# Minibinder variants against a Balneolaceae family M23 peptidase

Target sequence, possibly a single domain of the peptidase: MTLFSEAYDFARVMDYPAEMYIFDFTRDYDPDFINTKEWGIGRYNEKRNNMYVAPQYDNRRNIHMGIDIWTAAGSPVFSFYGGTISYLRDNNEKGNYGPTLVIEYDLKNRNLFALYGHLSRPSLKSWLPGDAVGRGEQIGTLGTAKVNGGWAPHLHFQLSVEDPGEADMPGVVADEEHDRALRVYPDPRKVLGDLY

Starting binder: DRDRDRDRDRGRDGEGRDPGYNYLLDEAYFEAQERFALLQRSTGPSAAINAEVAEQFRALYRKYSDNLTENSADDFTAEVDALFKKFYGE

This is the structural model for those sequences.
């Protein structure tokens, strides 16, 4: 099977080291422990039974459809390729994405959308819909817990082969949605490489 | 000053520096920015029209952020509504 990365020279989305701590969120969310690591990874397709307790998750949406990169607020975030800003929004509900960018990428007859969540609010002011971004161009910085939905600082990075229609995607899904979600929200390592 | 203690407007130093007015203007800006994205995708106007609207949208934000008042969010929204109606018909 041809992977996206075989045909393209993708950039990193953050300045992470070769090895990061791989968190296990299957049982709990411990921001104090997360904050002991300079860089950490939250895995794609991880079932996180006790992490999403806000009402919008209805106790059923707990399978993670993106990758998390946990690091300090203020850390720069970059576009992995050349693309177009399609949607922007501050998803400021508690437990949500906070400031969010969705960028569209045209990859040889494949439309691919990427969501960059938990950014700083100034990141949204740097761009307008329709703006072109370059490969490796800084698109924003990570937000603090006060603006990012109340999380320890991290990037939520998620792909979609469908146009989400807004600056949002289901970052977690329920068991009955999972088969479709795997098709619509492919593994971000297809563009980021083997981060874990 | 819990959620806003890192705001660079933390001192009262002049007209238009009330953190509440800036916050309201920024909320209006983000709502309009999202509307702009939807208008571009739903109407399909030329790249030239979208670039012109983007330039004027930025200019409107600068206008009200440079002269921030209690009316800035509402006045910004009204001018953005007129801008979008002029170029996108709605």
């Amino acid at each position: 099977m041809t992977l996206f990365s075989e045909a393209y020279d993708f950039a990193r989305v953050m300045d992470y080291p070769a090895e990061m701590y791989i968190f296990d969120f299957t049982r709990d969310y411990d921001p104090d422990f997360i904050n002991t690591k300079e860089w950490g990874i939250g895995r794609y397709n991880e079932k996180r039974n006790n992490m999403y307790v806000a009402p919008q998750y209805d106790n059923r949406r707990n399978i993670h459809m993106g990758i998390d990169i946990w690091t300090a607020a203020g850390s720069p975030v970059f576009s992995f390729y050349g693309g177009t800003i399609s949607y922007l929004r501050d998803n400021n509900e508690k437990g949500n994405y906070g400031p969010t960018l969705v960028i569209e990428y045209d990859l040889k007859n494949r439309n691919l959308f990427a969501l960059y969540g938990h950014l700083s609010r100034p990141s949204l002011k740097s761009w307008l819909p329709g703006d072109a971004v370059g490969r490796g161009e800084q698109i924003g910085t990570l937000g603090t817990a006060k603006v990012n939905g109340g999380w320890a600082p991290h990037l939520h990075f998620q792909l979609s082969v469908e146009d989400p229609g807004e600056a949002d995607m289901p970052g977690v899904v329920a068991d009955e949605e999972h088969d479709r979600a795997l098709r619509v929200y492919p593994d971000p390592r297809k563009v980021l490489g083997d981060l874990y | 000053d819990r959620d806003r203690d890192r705001d660079r407007d933390r001192g009262r130093d002049g007209e238009g520096r009330d953190p509440g007015y800036n916050y309201l203007l920024d909320e209006a800006y983000f709502e309009a920015q999202e509307r702009f994205a939807l208008l571009q995708r739903s109407t399909g106007p030329s790249a030239a029209i979208n670039a012109e609207v983007a330039e004027q949208f930025r200019a409107l934000y600068r206008k009200y952020s440079d002269n921030l008042t209690e009316n800035s969010a509402d006045d910004f929204t009204a001018e953005v509504d007129a801008l979008f109606k002029k170029f996108y018909g709605e």

All structures and binding effects described here were predicted by computation, and none was measured in an experiment.

## The N-terminal loop and the far end of helix 1

The first step, D3A, replaced a binder loop aspartate that had no lasting contact with the target. It was predicted to be neutral and was not kept. Although the binder shifted position, Ala3 found no steady partner either.

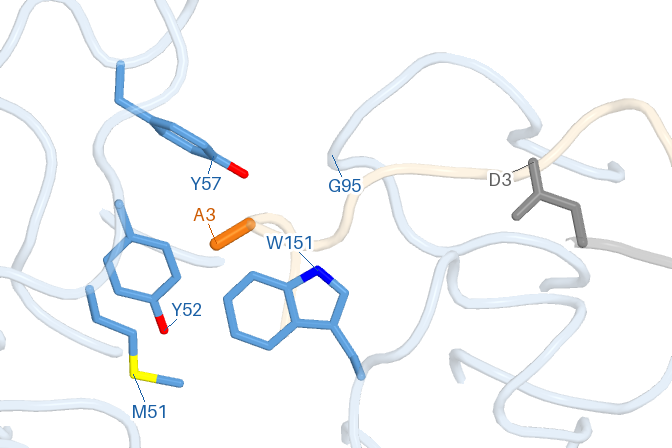
D3A, with the old binder overlaid on the new pose, showing the old side chain in gray, the new one in orange and target Met51, Tyr52, Tyr57, Gly95 and Trp151 in blue. Throughout, dashed lines are the polar contacts of just the one model drawn; only those that persist from model to model count as bonds in the text.

L38E changed a helix 1 leucine that only grazed target Tyr87 and Gly165. The calculation disfavored it, and no reliable binding pose emerged. A negative charge may be unwelcome near target Asp163, but the leucine's faint contacts did not explain the result.

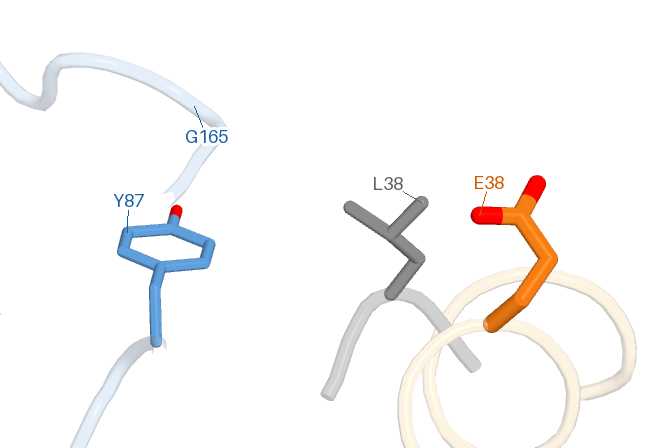
L38E beside target Tyr87 and Gly165.

Back in the loop, R6M removed an arginine with no stable hold on the target. The variant came out level with the starting design. Met6 was equally unengaged, which probably explains the indifference.

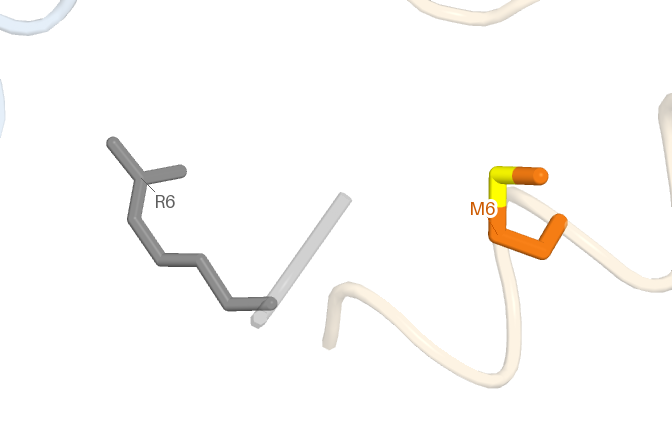
R6M, with the old binder overlaid on the new pose and no target residue near enough to draw.

R41L replaced an arginine that hydrogen-bonded to target Ser86 and Tyr87, lay against the Tyr87 side of the site, and formed salt bridges with Glu104 and Asp163. It came out far behind in the prediction, and the binder could not be placed with confidence. Leucine offers neither charge nor side-chain hydrogen bonds, so losing that polar network was the likely cause.

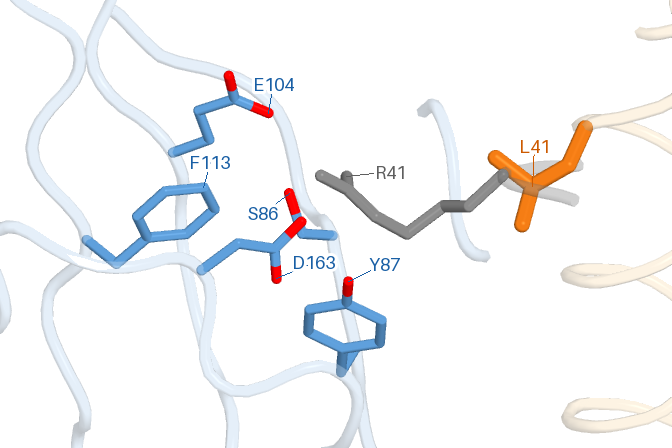
R41L among target Ser86, Tyr87, Glu104, Phe113 and Asp163.

Binder Phe36, which rested on target Pro129, became serine in F36S. The swap was predicted to be strongly deleterious and gave no trustworthy pose. Aromatic rings pack well against proline, and a small polar serine presumably could not cover the same surface.

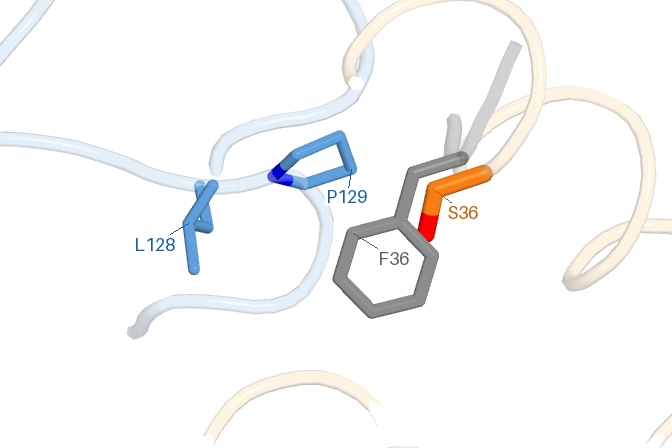
F36S next to target Leu128 and Pro129.

## Helix 1 along the center of the site

Q33A shortened a glutamine that touched target Leu88 and hydrogen-bonded to the backbone of target Leu124 and Trp127. The calculation strongly favored it, and it became the best design so far. Ala33 still touched Leu88. Binder Tyr29 gained a hydrogen bond to the Trp127 backbone and packing against target Leu128, while binder Phe30 reached target Asp90 and binder Phe36 left target Pro129. The glutamine had probably crowded this spot, and removing its bulk let the neighbors settle enough to outweigh the lost hydrogen bonds.

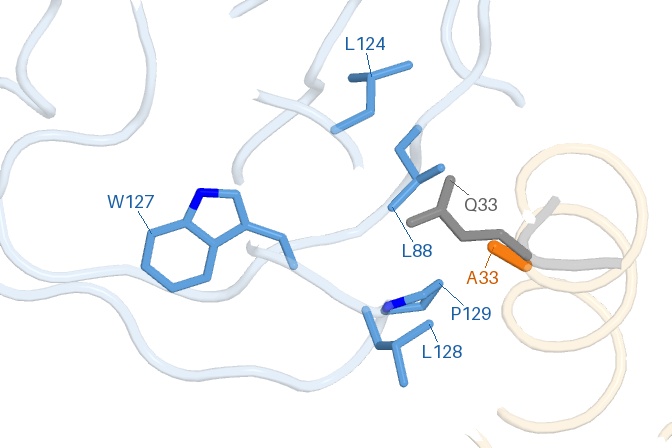
Q33A facing target Leu88, Leu124, Trp127, Leu128 and Pro129.

On that background, F30A removed a ring that sat against target Asp90, Arg121, Leu124 and Lys125. This variant was expected to be a much weaker binder. Ala30 merely brushed target Leu88 and Leu124, and binder Glu27 lost both its salt bridge to Arg121 and its proximity to Asp90. The ring apparently filled this patch and helped position its neighbor.

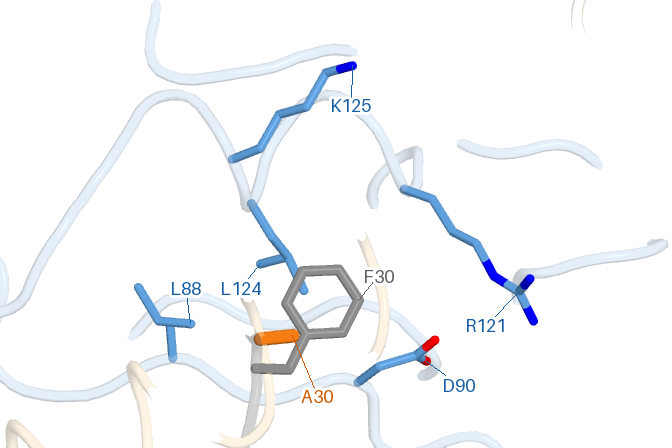
F30A with target Leu88, Asp90, Arg121, Leu124 and Lys125.

S42K replaced a serine that made no consistent contact with the target. It came out ahead in the prediction and was carried forward with Q33A. Lys42 had no steady partner either. Elsewhere, binder Tyr29 gained a hydrogen bond to the backbone of target Lys125, and binder Arg41 lost its salt bridge to target Glu104. These contacts did not clearly explain the gain, though lysine's greater preference for helices may have contributed.

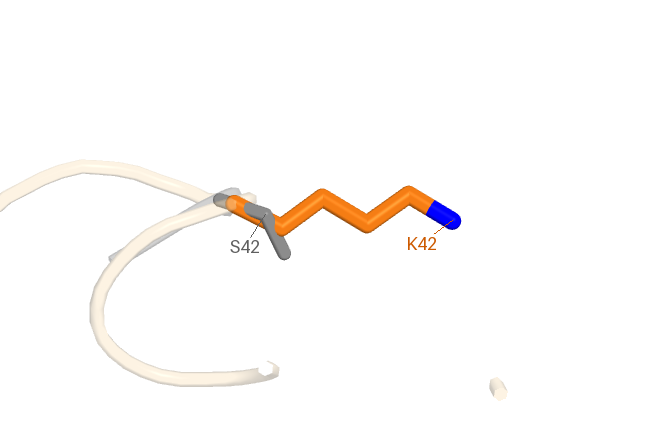
S42K, with no target residue within drawing range.

E27D shortened a glutamate that formed a salt bridge with target Arg121 while lying near the like charge of target Asp90. It was predicted to be beneficial and joined the best design so far. Asp27 kept both relationships, and binder Tyr23 now hydrogen-bonded to Arg121 through its backbone and side chain. The shorter acid may have held the arginine where Tyr23 could engage it.

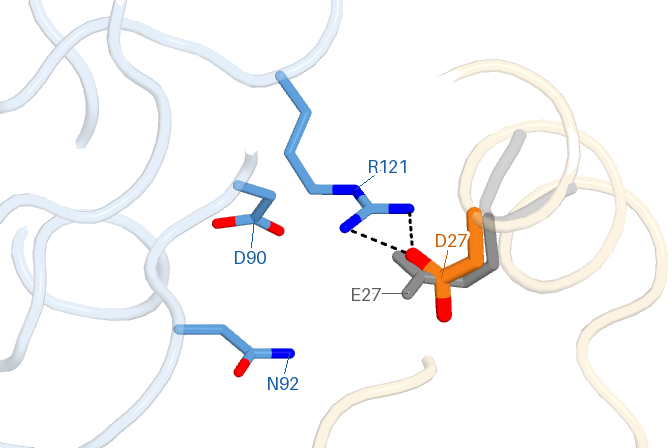
E27D near target Asp90, Asn92 and Arg121.

R41K revisited binder Arg41, which by now leaned on and hydrogen-bonded to target Tyr87 and paired with target Asp163. The calculation had no real preference, so arginine stayed. Lys41 lost the hydrogen bond but preserved the packing and the salt bridge. Together with R41L, this suggested that a long, positive side chain mattered more than that hydrogen bond.

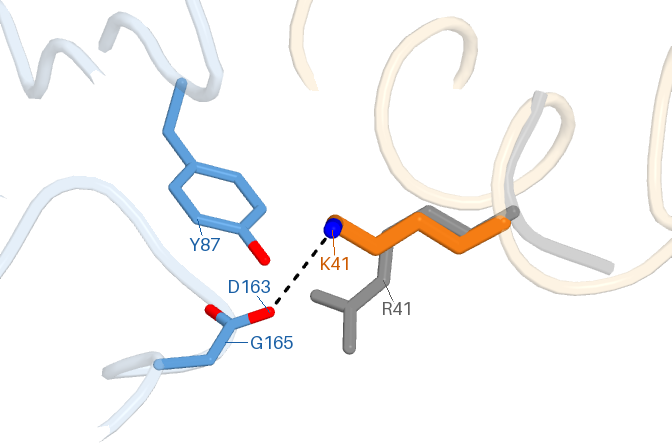
R41K alongside target Tyr87, Asp163 and Gly165.

F30L put leucine in place of the ring spanning target Asp90, Arg121, Leu124 and Lys125. The result was inferior by the score. Leu30 reached only Leu124, binder Tyr23 lost its hydrogen bonds to Arg121, and binder Asp27 was no longer close to Asp90. As with alanine, being nonpolar seemed insufficient without the breadth of the ring.

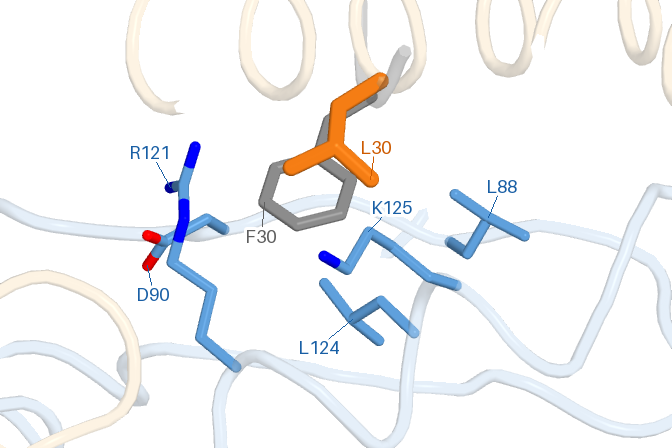
F30L opposite target Leu88, Asp90, Arg121, Leu124 and Lys125.

A33F enlarged the alanine resting on target Leu88. The calculation strongly disfavored it. Phe33 touched target Tyr87, Leu88, Trp127, Leu128 and Pro129, but the binder moved. Its Tyr29 and Tyr61 lost their hydrogen bonds to target Lys125, and its Phe36 came away from Leu128. The ring probably acted as a wedge, making contacts at its neighbors' expense, in keeping with the advantage of alanine over glutamine.

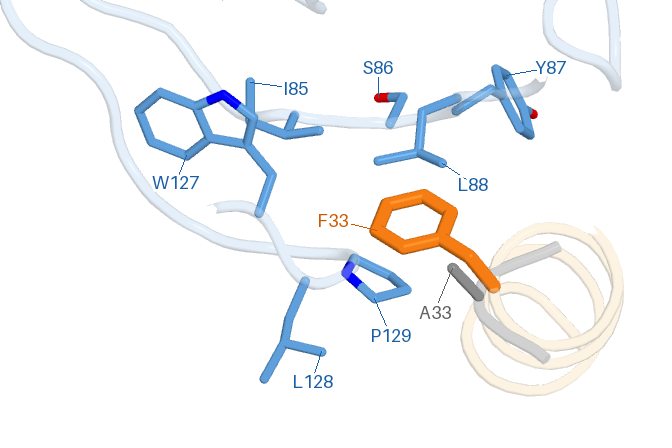
A33F amid target Ile85, Ser86, Tyr87, Leu88, Trp127, Leu128 and Pro129.

## Around the target's basic side chains

N22E placed an acid where the binder's asparagine had only skimmed target Lys125. It was predicted to be neutral and was not retained. Glu22 did form a salt bridge with Lys125, but binder Asp26 already paired with that lysine, so another acid may have had little to add.

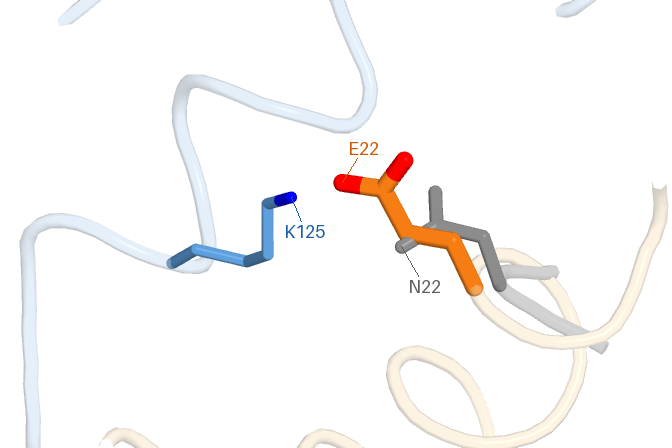
N22E and target Lys125.

R4K exchanged a loop arginine that lacked any persistent target contact. By the score, it roughly tied with the best design so far and was set aside. The pose shifted, and Lys4 lay near the like charge of target Lys94. Any repulsion was perhaps easy for a loop to accommodate.

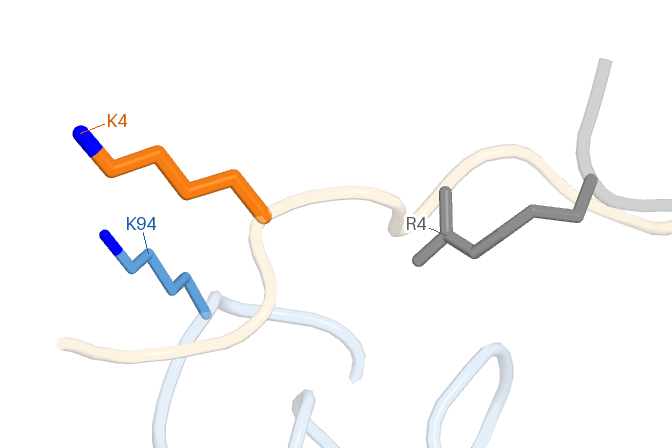
R4K near target Lys94, with the old binder overlaid on the new pose.

E34I replaced a glutamate that both lay along target Arg89 and formed a salt bridge with it. This design was expected to be a far weaker binder. Ile34 still touched Arg89, but the charge pair was gone, the binder shifted, and its Tyr61 lost the hydrogen bond to target Lys125. The salt bridge likely helped hold helix 1 in register, and the β-branched isoleucine may also have suited the helix less well.

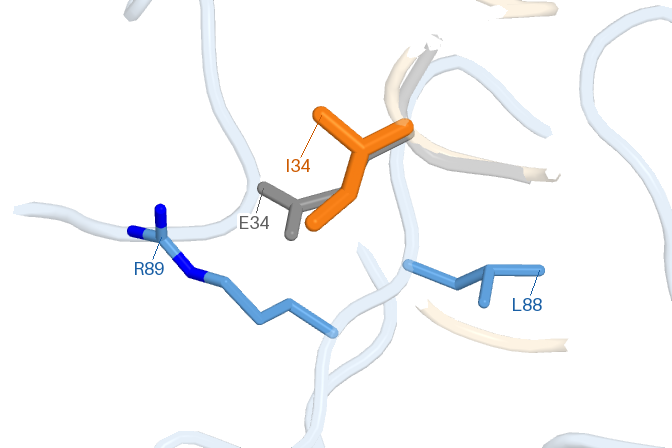
E34I against target Leu88 and Arg89.

## Helix 2 at target Leu128

F57Y added a hydroxyl to the binder ring that rested on target Leu128. The calculation neither favored nor disfavored it, and phenylalanine stayed. Tyr57 made the same contact, with the hydroxyl apparently contributing nothing at the interface.

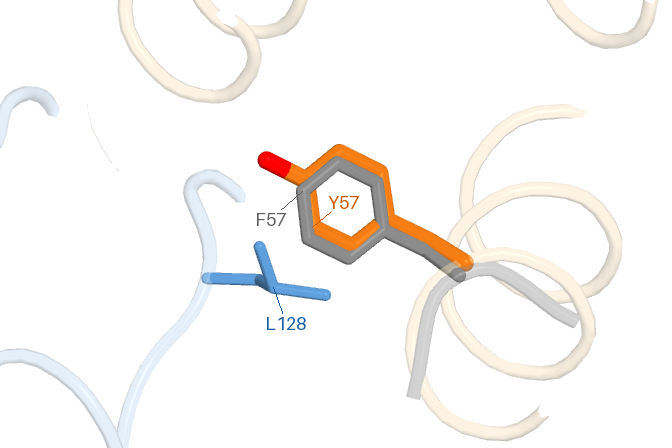
F57Y beside target Leu128.

F57I traded that same ring on target Leu128 for a branched aliphatic side chain. It came out about even in the prediction and was not adopted. Ile57 kept the contact and binder Ala33 reached target Pro129, while binder Tyr29 and Tyr61 lost their hydrogen bonds to target Lys125. Nonpolar contact seemed to suffice here, whatever its exact shape.

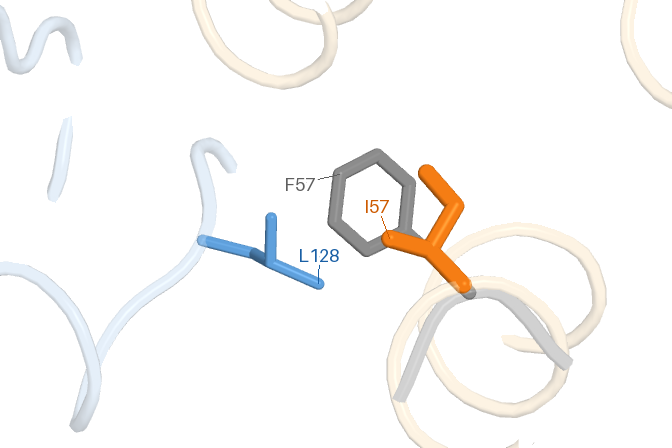
F57I at target Leu128.

## The interface as a whole

The best design overall carried E27D/Q33A/S42K. It was far superior to the starting design by the score, and its interface was predicted with confidence.

Final binder: DRDRDRDRDRGRDGEGRDPGYNYLLDDAYFEAAERFALLQRKTGPSAAINAEVAEQFRALYRKYSDNLTENSADDFTAEVDALFKKFYGE

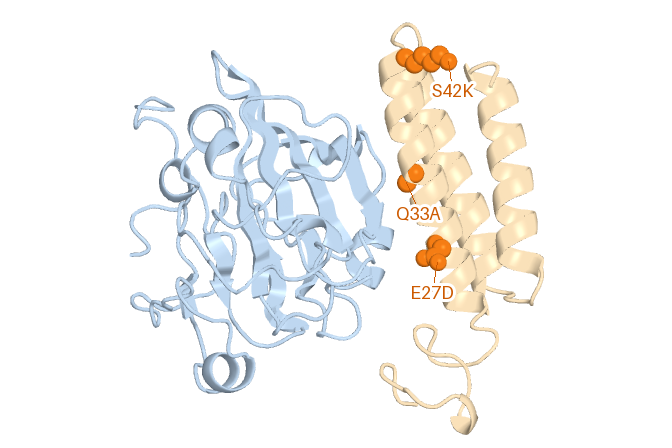
The final complex, with the target in pale blue, the binder in pale orange and the side chains that differ from the start as orange spheres.

The predictions favored an interface carried by binder helix 1, with a large aromatic ring at position 30 against target Arg121, Leu124 and Lys125, and another at 36 beside target Leu128 and Pro129. Between them, position 33 did best with a small alanine over target Leu88. The preferred charges complemented the target's: a short acid at binder position 27 for Arg121, glutamate at 34 for Arg89, and arginine or lysine at 41 for Asp163. Lysine was also preferred to serine at 42, without any steady contact.

Binder Tyr23, Asp26, Tyr29, Ala37, Gln40, Arg58 and Tyr61 supplied further modelled contacts but were never varied. Position 57 accepted each large hydrophobic or aromatic residue tried, and the loop swaps and the added salt bridge at 22 made little difference. The predictions argued against shrinking the rings at 30 or 36, adding bulk at 33, replacing the charges at 34 or 41 with nonpolar side chains, and placing glutamate at 38.